# A minibinder interface with an Aha1-like domain

The target is the Activator of Hsp90 ATPase homologue 1/2-like C-terminal domain-containing protein from Xanthomonadales.

Target sequence: MARTTLQADLAERQVILTRDFQAPRELVFQAFTDAGALARWWGPHGFNTEIVENQVQAGGRYHFVMRDGEGNAYPVRGQYVEVTPPGRLVMTDDCSCMPPEWLREHAADEMARGEAIVNTSVTTFEDLGDGRTRMRMEITCPNNRLRDGLVKAGMNEGWGESFEKLDAALRTP

Starting minibinder: DERRERAREVIADLVRAYFRHRGIEPSEEEIERKVERILSKLSGPALASPPVLSYVYYNFLLN

Co-folded model of the target and the binder:
């Protein structure tokens, strides 16, 4: 079954995002790691994204800045944990720059224990044959409350729009 | 539209958390007015993005 729109499912501390792309998984994987490609598709519709840092290797850091048409900047930071072309990519997303009061309400126990507030994504790329790929991104949050807060704030919609941009970019290499 | 209504709720929750941690409990009418002012300053793309919470916090609440 072709998945031409984002499917989002919930599991314990997780959001699982699935979408098919009409491109070989090598090309899709490259689009997830290449700075030029990321600048084209990362971020919801209406954002232009600057790639400040993109060290694509285990332990490497990334730092992207999404900019809207008003010039406002929305940074996203984290690390690559595993880079296994063409099938698997593991990254963190650092939530520590979220408002402290919001974090206290969504990650109180983790903050009290001094834990880093990060989400971990495991993205896999399954070869469906005929130049098609199934992307599956499993996002694990520190707890269910934080997972729910991010979903409420539009995380799934943001990824959905970004993947629409990726789909378009893959059609016009 | 549903995206704007979700954003309204999310921003209101942040505004309440901001004041709650300062020992202040504004009326629902005061919260609503502040939230609508904030929404009027946000772009449509921002309404579908969790980083908008950091933007709202640093530009409308700490200020």
């Amino acid at each position: 079954m072709a998945r031409t729109t984002l499917q989002a499912d919930l599991a314990e501390r997780q959001v699982i995002l699935t979408r098919d792309f009409q491109a070989p998984r090598e090309l899709v994987f490259q689009a997830f790691t290449d700075a030029g490609a990321l600048a084209r598709w990362w971020g919801p519709h209406g954002f232009n994204t600057e790639i400040v840092e993109n060290q694509v290797q285990a332990g490497g850091r990334y730092h992207f800045v999404m900019r809207d048409g008003e010039g406002n900047a929305y940074p996203v930071r984290g690390q690559y944990v595993e880079v296994t072309p063409p099938g698997r990519l593991v990254m963190t997303d650092d939530c520590s720059c979220m408002p402290p009061e919001w974090l206290r309400e969504h990650a109180a126990d983790e903050m009290a224990r001094g834990e880093a507030i990060v989400n971990t994504s495991v993205t896999t790329f399954e070869d469906l044959g005929d130049g098609r790929t199934r992307m599956r991104m499993e996002i694990t949050c520190p707890n269910n409350r934080l997972r729910d807060g991010l979903v409420k704030a539009g995380m799934n919609e943001g990824w959905g729009e970004s993947f629409e941009k990726l789909d378009a970019a893959l059609r016009t290499p | 539209d549903e995206r704007r209504e979700r954003a309204r709720e999310v921003i209101a929750d942040l505004v309440r958390a901001y004041f709650r941690h300062r020992g202040i409990e504004p009326s629902e009418e005061e919260i609503e007015r502040k939230v609508e002012r904030i929404l009027s300053k946000l772009s449509g793309p921002a309404l579908a993005s969790p980083p908008v919470l950091s933007y709202v916090y640093y530009n409308f609440l700490l200020n």

Nothing here was measured: every structure and every effect on binding is a model's prediction.

## Helix 3 and the salt bridges of helix 1

The first step, P50E/P51E/V52L in binder helix 3, is predicted to be severely damaging. Binder P50 normally rests against target A153, G154 and M155, while P51 meets target Y74 and V52 only grazes it. The variant has no reliable bound arrangement, perhaps because the glutamates bring charge onto a largely nonpolar surface. The starting design remains the parent sequence, the best so far and the basis of the next step.

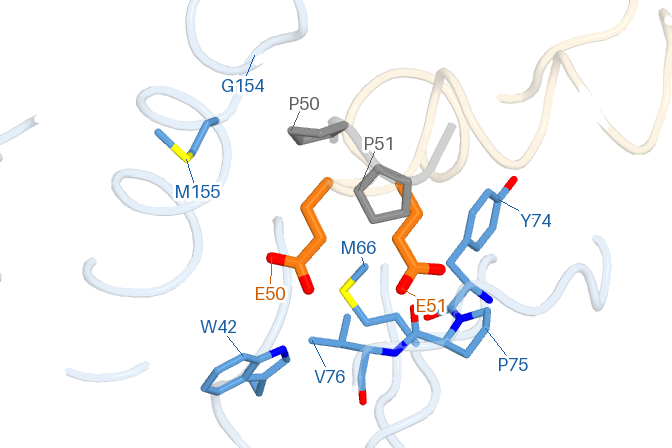
P50E/P51E laid onto the parent's pose near target Y74 and M155, with old side chains gray, new ones orange and target residues blue. Here and below, any dashes link polar atoms that lie close in one sampled model; a bond that most other predictions lack is treated as absent in the text.

R3V/V10I/S54K is expected to reduce affinity sharply, and the model cannot place the binder with confidence. In helix 1, valine cannot keep R3's salt bridge to target E161, and isoleucine adds bulk against target K152 and A153. In helix 3, a long cation replaces the serine that hydrogen-bonds to the target's C97 backbone.

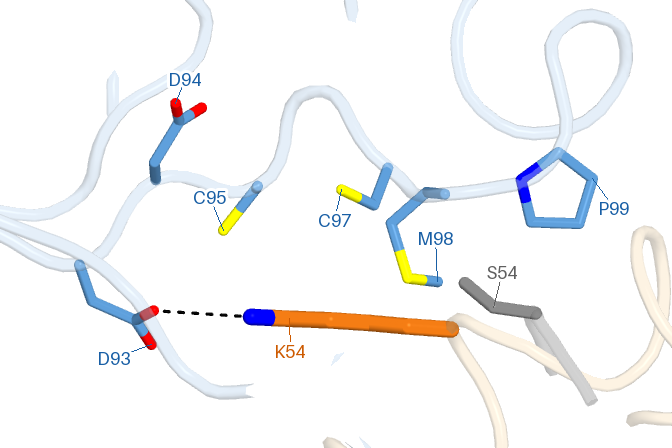
S54K beside target C97, M98 and P99.

A large loss of affinity is also predicted for R6L/R22G/Y58F. Binder R6 and R22 pair with target E157 and E101, whereas Y58 scarcely reaches target C97. No dependable complex emerges, and removing the arginines seems a likelier cause than removing the peripheral hydroxyl.

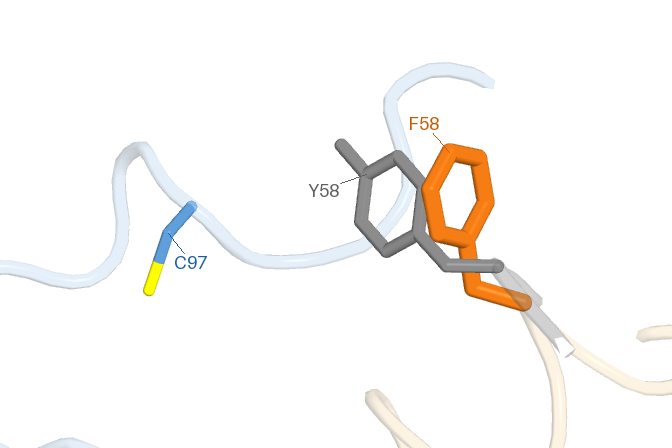
Y58F laid onto the parent's pose beside target C97.

R20N/L53W is predicted to be highly damaging. Binder R20 forms a salt bridge with target E105, and L53 nestles against target M98, P99 and W102. Asparagine lacks the charge and tryptophan may be too large, either of which could explain why the binding mode becomes uncertain.

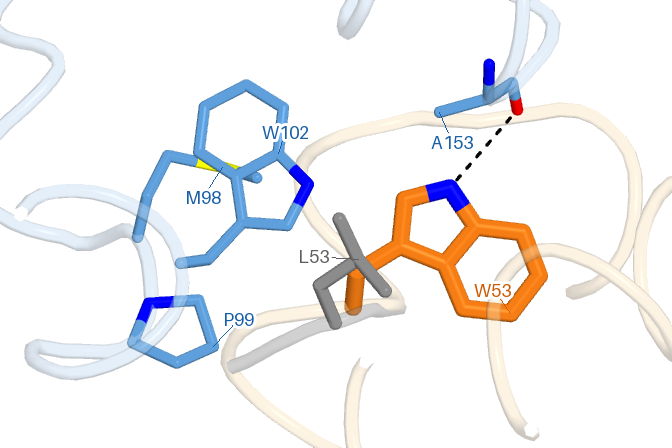
L53W among target M98, P99 and W102.

With R3E/R6Y/Y57H, affinity is expected to fall steeply. The substitutions remove the cations facing target E161 and E157 and put a like charge opposite E161. They also shrink the Y57 ring, which covers target P99 to E101 and hydrogen-bonds to E101. No convincing placement survives.

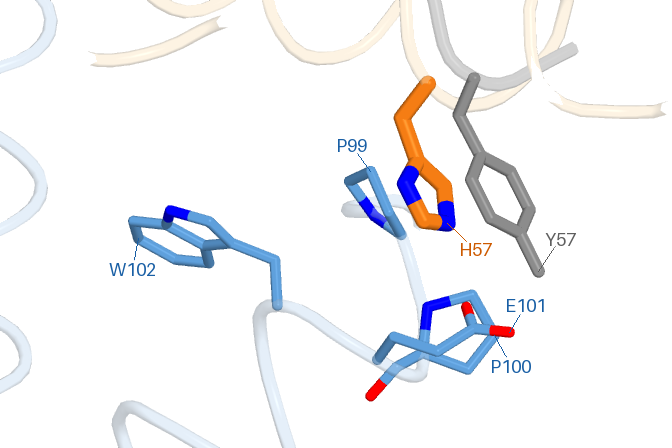
Y57H laid onto the parent's pose near target P99, P100 and E101.

E9S/R22M/S54N is expected to reduce affinity. Binder S9 offers target K152 a hydrogen bond in place of a salt bridge, M22 lets go of target E101, and N54 merely brushes target C97 to P99. The backbone hydrogen bond from binder A48 to target G158 disappears too, suggesting a loosening beyond the substituted sites.

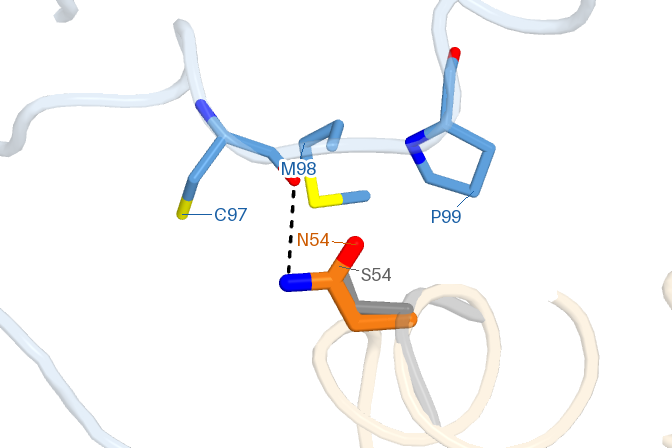
S54N beside target C97, M98 and P99.

## The loop and its neighbors

S43P/A48R/Y57F is predicted to be very damaging and yields no trustworthy complex. Loop residue S43 hardly touches target D68, but A48 lies backbone to backbone with target G158, where arginine may lack room. Phenylalanine at binder position 57 also forfeits the hydrogen bond to target E101.

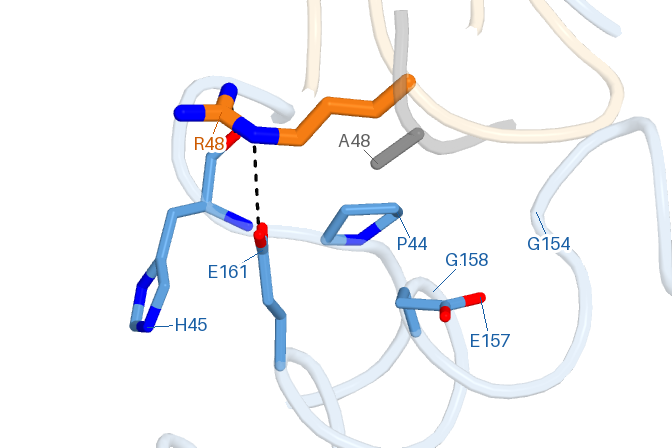
A48R near target E157, G158 and E161.

For S43R/P45L/S54A, the prediction is reduced affinity. Binder P45 had lain against target H45, G46 and F47, but neither L45 nor R43 holds a contact, and A54 only skims target C97 and P99. The loop appears to shift: binder S49 gains a backbone bond to target A153, while A48 loses its bond to target G158 and P50 leaves target G154 and M155.

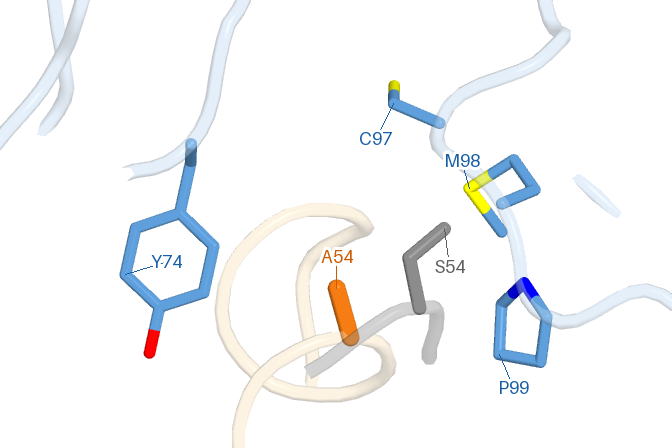
S54A near target Y74, C97 and P99.

R6S/A48S/L53R is expected to reduce affinity greatly, leaving the binder's position unresolved. Serines replace the partner of target E157 and the alanine beside target G158. Arginine at binder position 53 would press a charge against target M98, P99 and W102, probably a costly exchange for leucine.

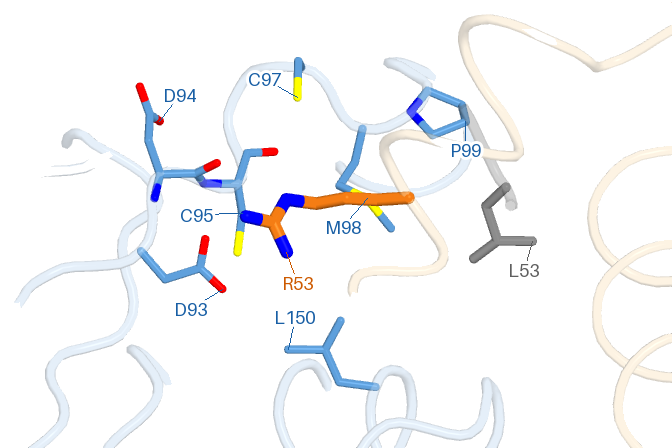
L53R laid onto the parent's pose near target C97, M98 and P99.

The combination R6Y/S49L/L53F is predicted to be strongly damaging. It removes the salt bridge to target E157, enlarges a loop serine that sits lightly by target F47 and G154, and puts a rigid ring against target M98 and W102. Crowding is plausible, though no credible complex is available to show it.

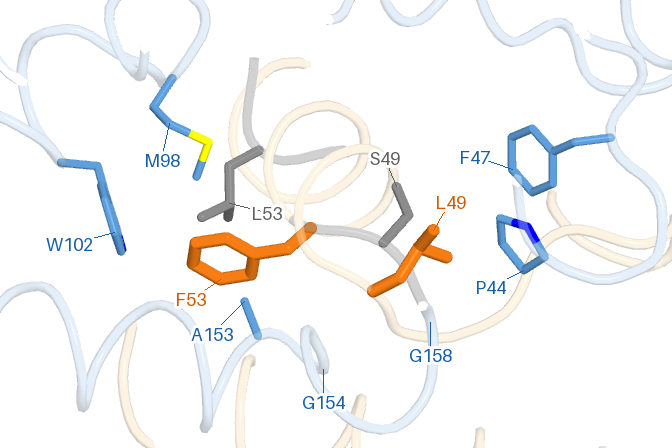
L53F and S49L near target F47, M98, W102 and G154.

V10L/A48V/V52L is expected to lower affinity. Binder L10 keeps valine's contacts with target K152 and A153, and L52 loses a faint touch on target Y74. V48 no longer hydrogen-bonds to target G158, and binder P50 slips off target G154. A branched side chain at 48 may hinder the close approach of the backbones.

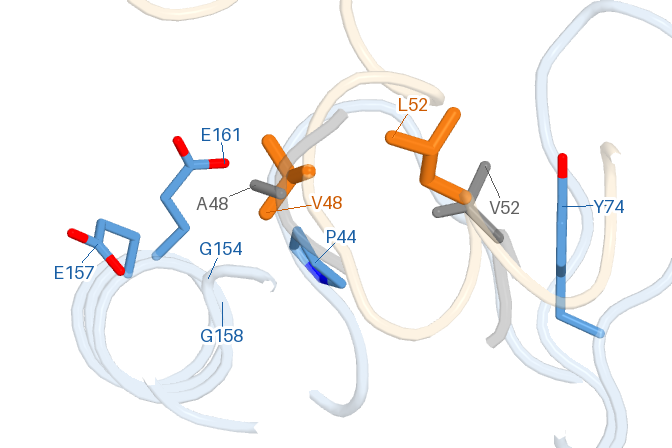
A48V and V52L with target Y74, G154 and G158.

## Helix 3 and the surface around target Y74

Y18N/P51L/Y55R is predicted to be severely damaging, with no well-defined complex. Binder Y18 is marginal to target E101, and P51 contacts target Y74. Y55 lies against target N72 and Y74 and hydrogen-bonds to N72, a dual role that flexible arginine may fill poorly.

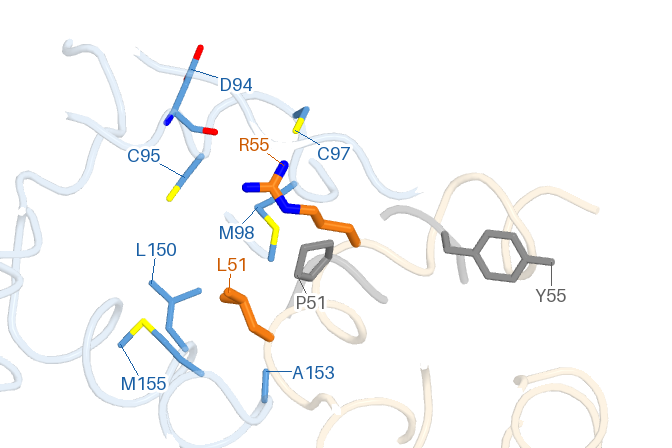
Y55R and P51L laid onto the parent's pose near target C97, M98 and M155.

Affinity is expected to drop heavily with R22I/A48K/Y55H. The salt bridge to target E101 is removed, a long side chain arrives beside target G158, and a smaller ring faces target N72 and Y74. The model finds no firm placement, so the blame cannot be divided.

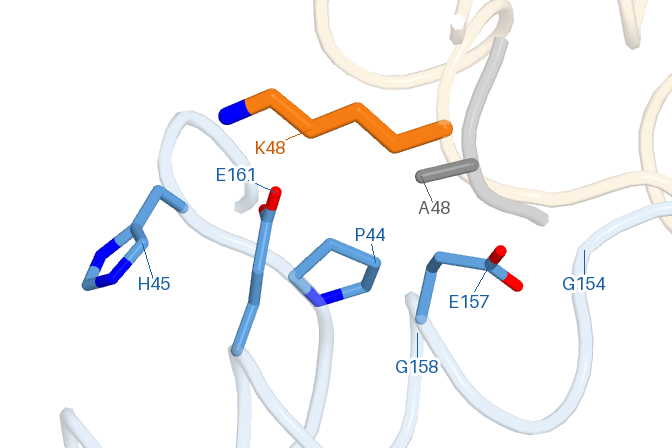
A48K laid onto the parent's pose near target E157, G158 and E161.

V10A/P50A/L53F is predicted to be highly damaging. The alanines offer less surface to the target's K152 to M155 stretch, and phenylalanine again replaces the leucine by target W102. The binding mode is lost, which suggests that these nonpolar contacts depend on shape.

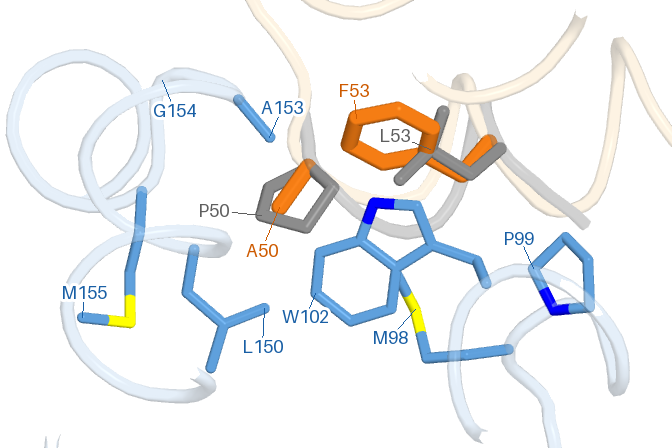
L53F and P50A near target M98, W102, A153 and M155.

P51Y/V52L/N59K is expected to enhance affinity. Binder Y51 keeps proline's contact with target Y74 and extends to target M66, plausibly covering more nonpolar surface, while L52 has no lasting contact. K59 forms a salt bridge with target E70, which asparagine did not reach. Binder Y55 also gains a hydrogen bond to E70, although E9 loses its bridge to target K152. All three substitutions enter the parent sequence.

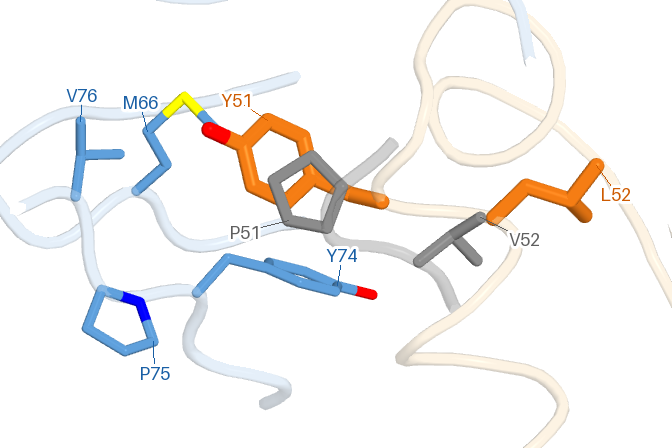
P51Y and V52L beside target M66, Y74, P75 and V76.

The next step, A46L/S54L, is predicted to be advantageous. Loop residue L46 reaches target Y74, where alanine made no contact. L54 gives up serine's hydrogen bond to target C97 but spreads across target Y74, C97, M98 and P99, so nonpolar coverage seems to repay the loss. Binder E9 regains its bridge, and K59 trades target E70 for a hydrogen bond to target N72. Both leucines are carried forward.

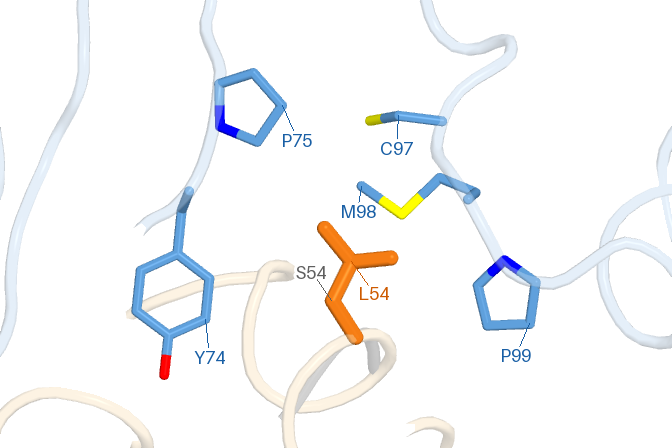
S54L among target Y74, C97, M98 and P99.

## Helix 1 and the edges of the interface

H21Y/V35T/S43P is expected to enhance affinity. Binder Y21 lies against target E101 and R104 as histidine did, but without its hydrogen bond to target E105. Position 35, in helix 2, stays out of contact. P43 newly meets target E70 and binder S49 settles against target F47, so proline may help set the loop's shape, although no substitution is tested alone. This variant becomes the parent sequence.

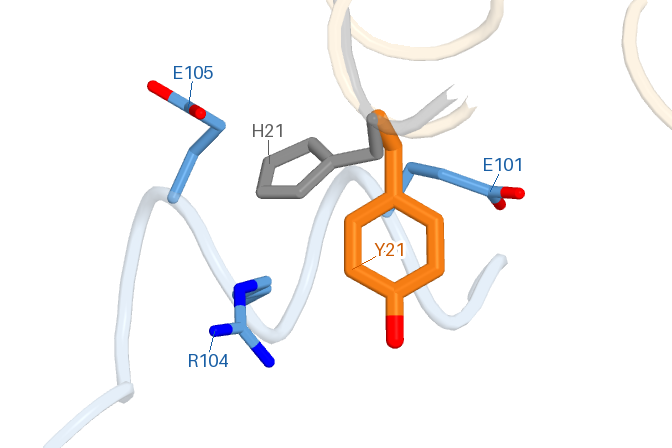
H21Y beside target E101, R104 and E105.

R3Q/R6E/D13Y is predicted to be very damaging, and no reliable complex remains. The substitutions remove the charges that pair with target E161, E157 and K152, and E6 would face the like-charged E157. Even with the added packing elsewhere, helix 1 appears to need charge complementarity.

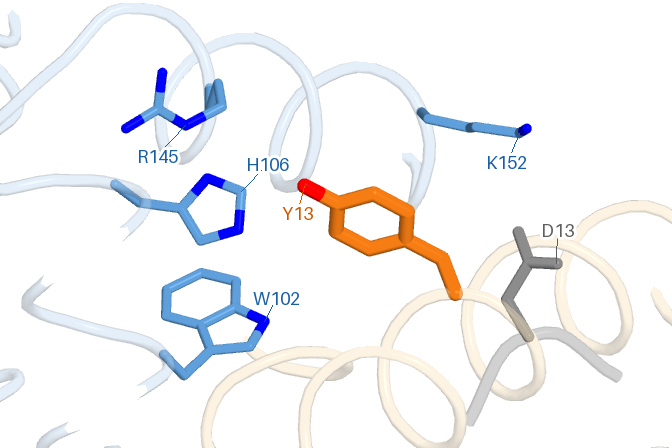
D13Y near target W102, H106 and K152.

A17L/Y21F is predicted to be tolerated, with essentially unchanged affinity. Binder L17 adds target W102 to its contact with target E105, and binder L14 also reaches W102. F21 keeps tyrosine's contacts with target E101 and R104, suggesting that the hydroxyl matters little. The contacts do not explain why the extra packing brings no gain, and the parent sequence is kept.

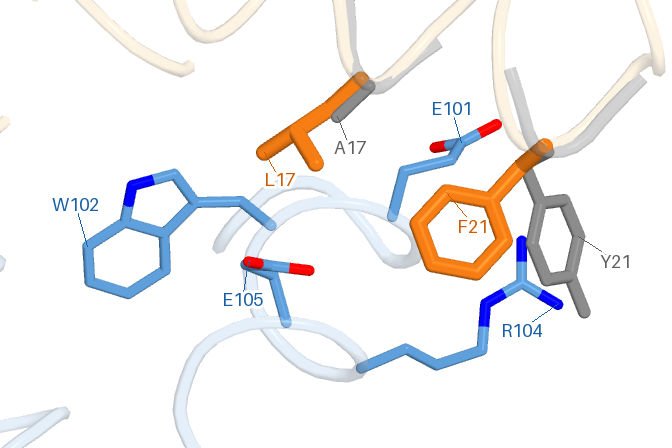
Y21F and A17L beside target E101, W102, R104 and E105.

## The assembled interface

The best design carries H21Y/V35T/S43P/A46L/P51Y/V52L/S54L/N59K. Its interface is modelled with confidence, and its predicted affinity is far above that of the starting design.

Final minibinder: DERRERAREVIADLVRAYFRYRGIEPSEEEIERKTERILSKLPGPLLASPYLLLYVYYKFLLN

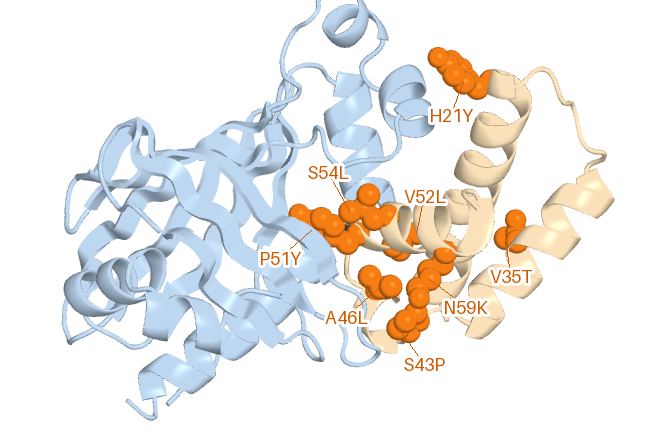
The final complex, with the target pale blue, the binder pale orange and side chains that differ from the start as orange spheres.

Because every step combines substitutions, preferences at single positions are inferences. The predictions favor broad nonpolar coverage of the target's M66, Y74 and C97 to W102 surface, supplied by tyrosine at binder position 51 and leucines at 46, 53 and 54. They favor keeping P50 against target A153 to M155, Y55 by target N72, and Y57 over target P99 to E101. The loop fares best with prolines at 43 and 45 and a small alanine at 48, beside target G158.

Around this core, the predictions favor binder arginines at 3, 6, 20 and 22, facing target E161, E157, E105 and E101, and acids at 9 and 13, facing target K152. An aromatic ring suits binder position 21, and lysine at 59 can reach target E70 or N72. The changes to avoid are stripping or reversing the charges of helix 1, enlarging binder position 48, putting an aromatic or charged side chain at 53, and introducing charge at 50, 51 or 54.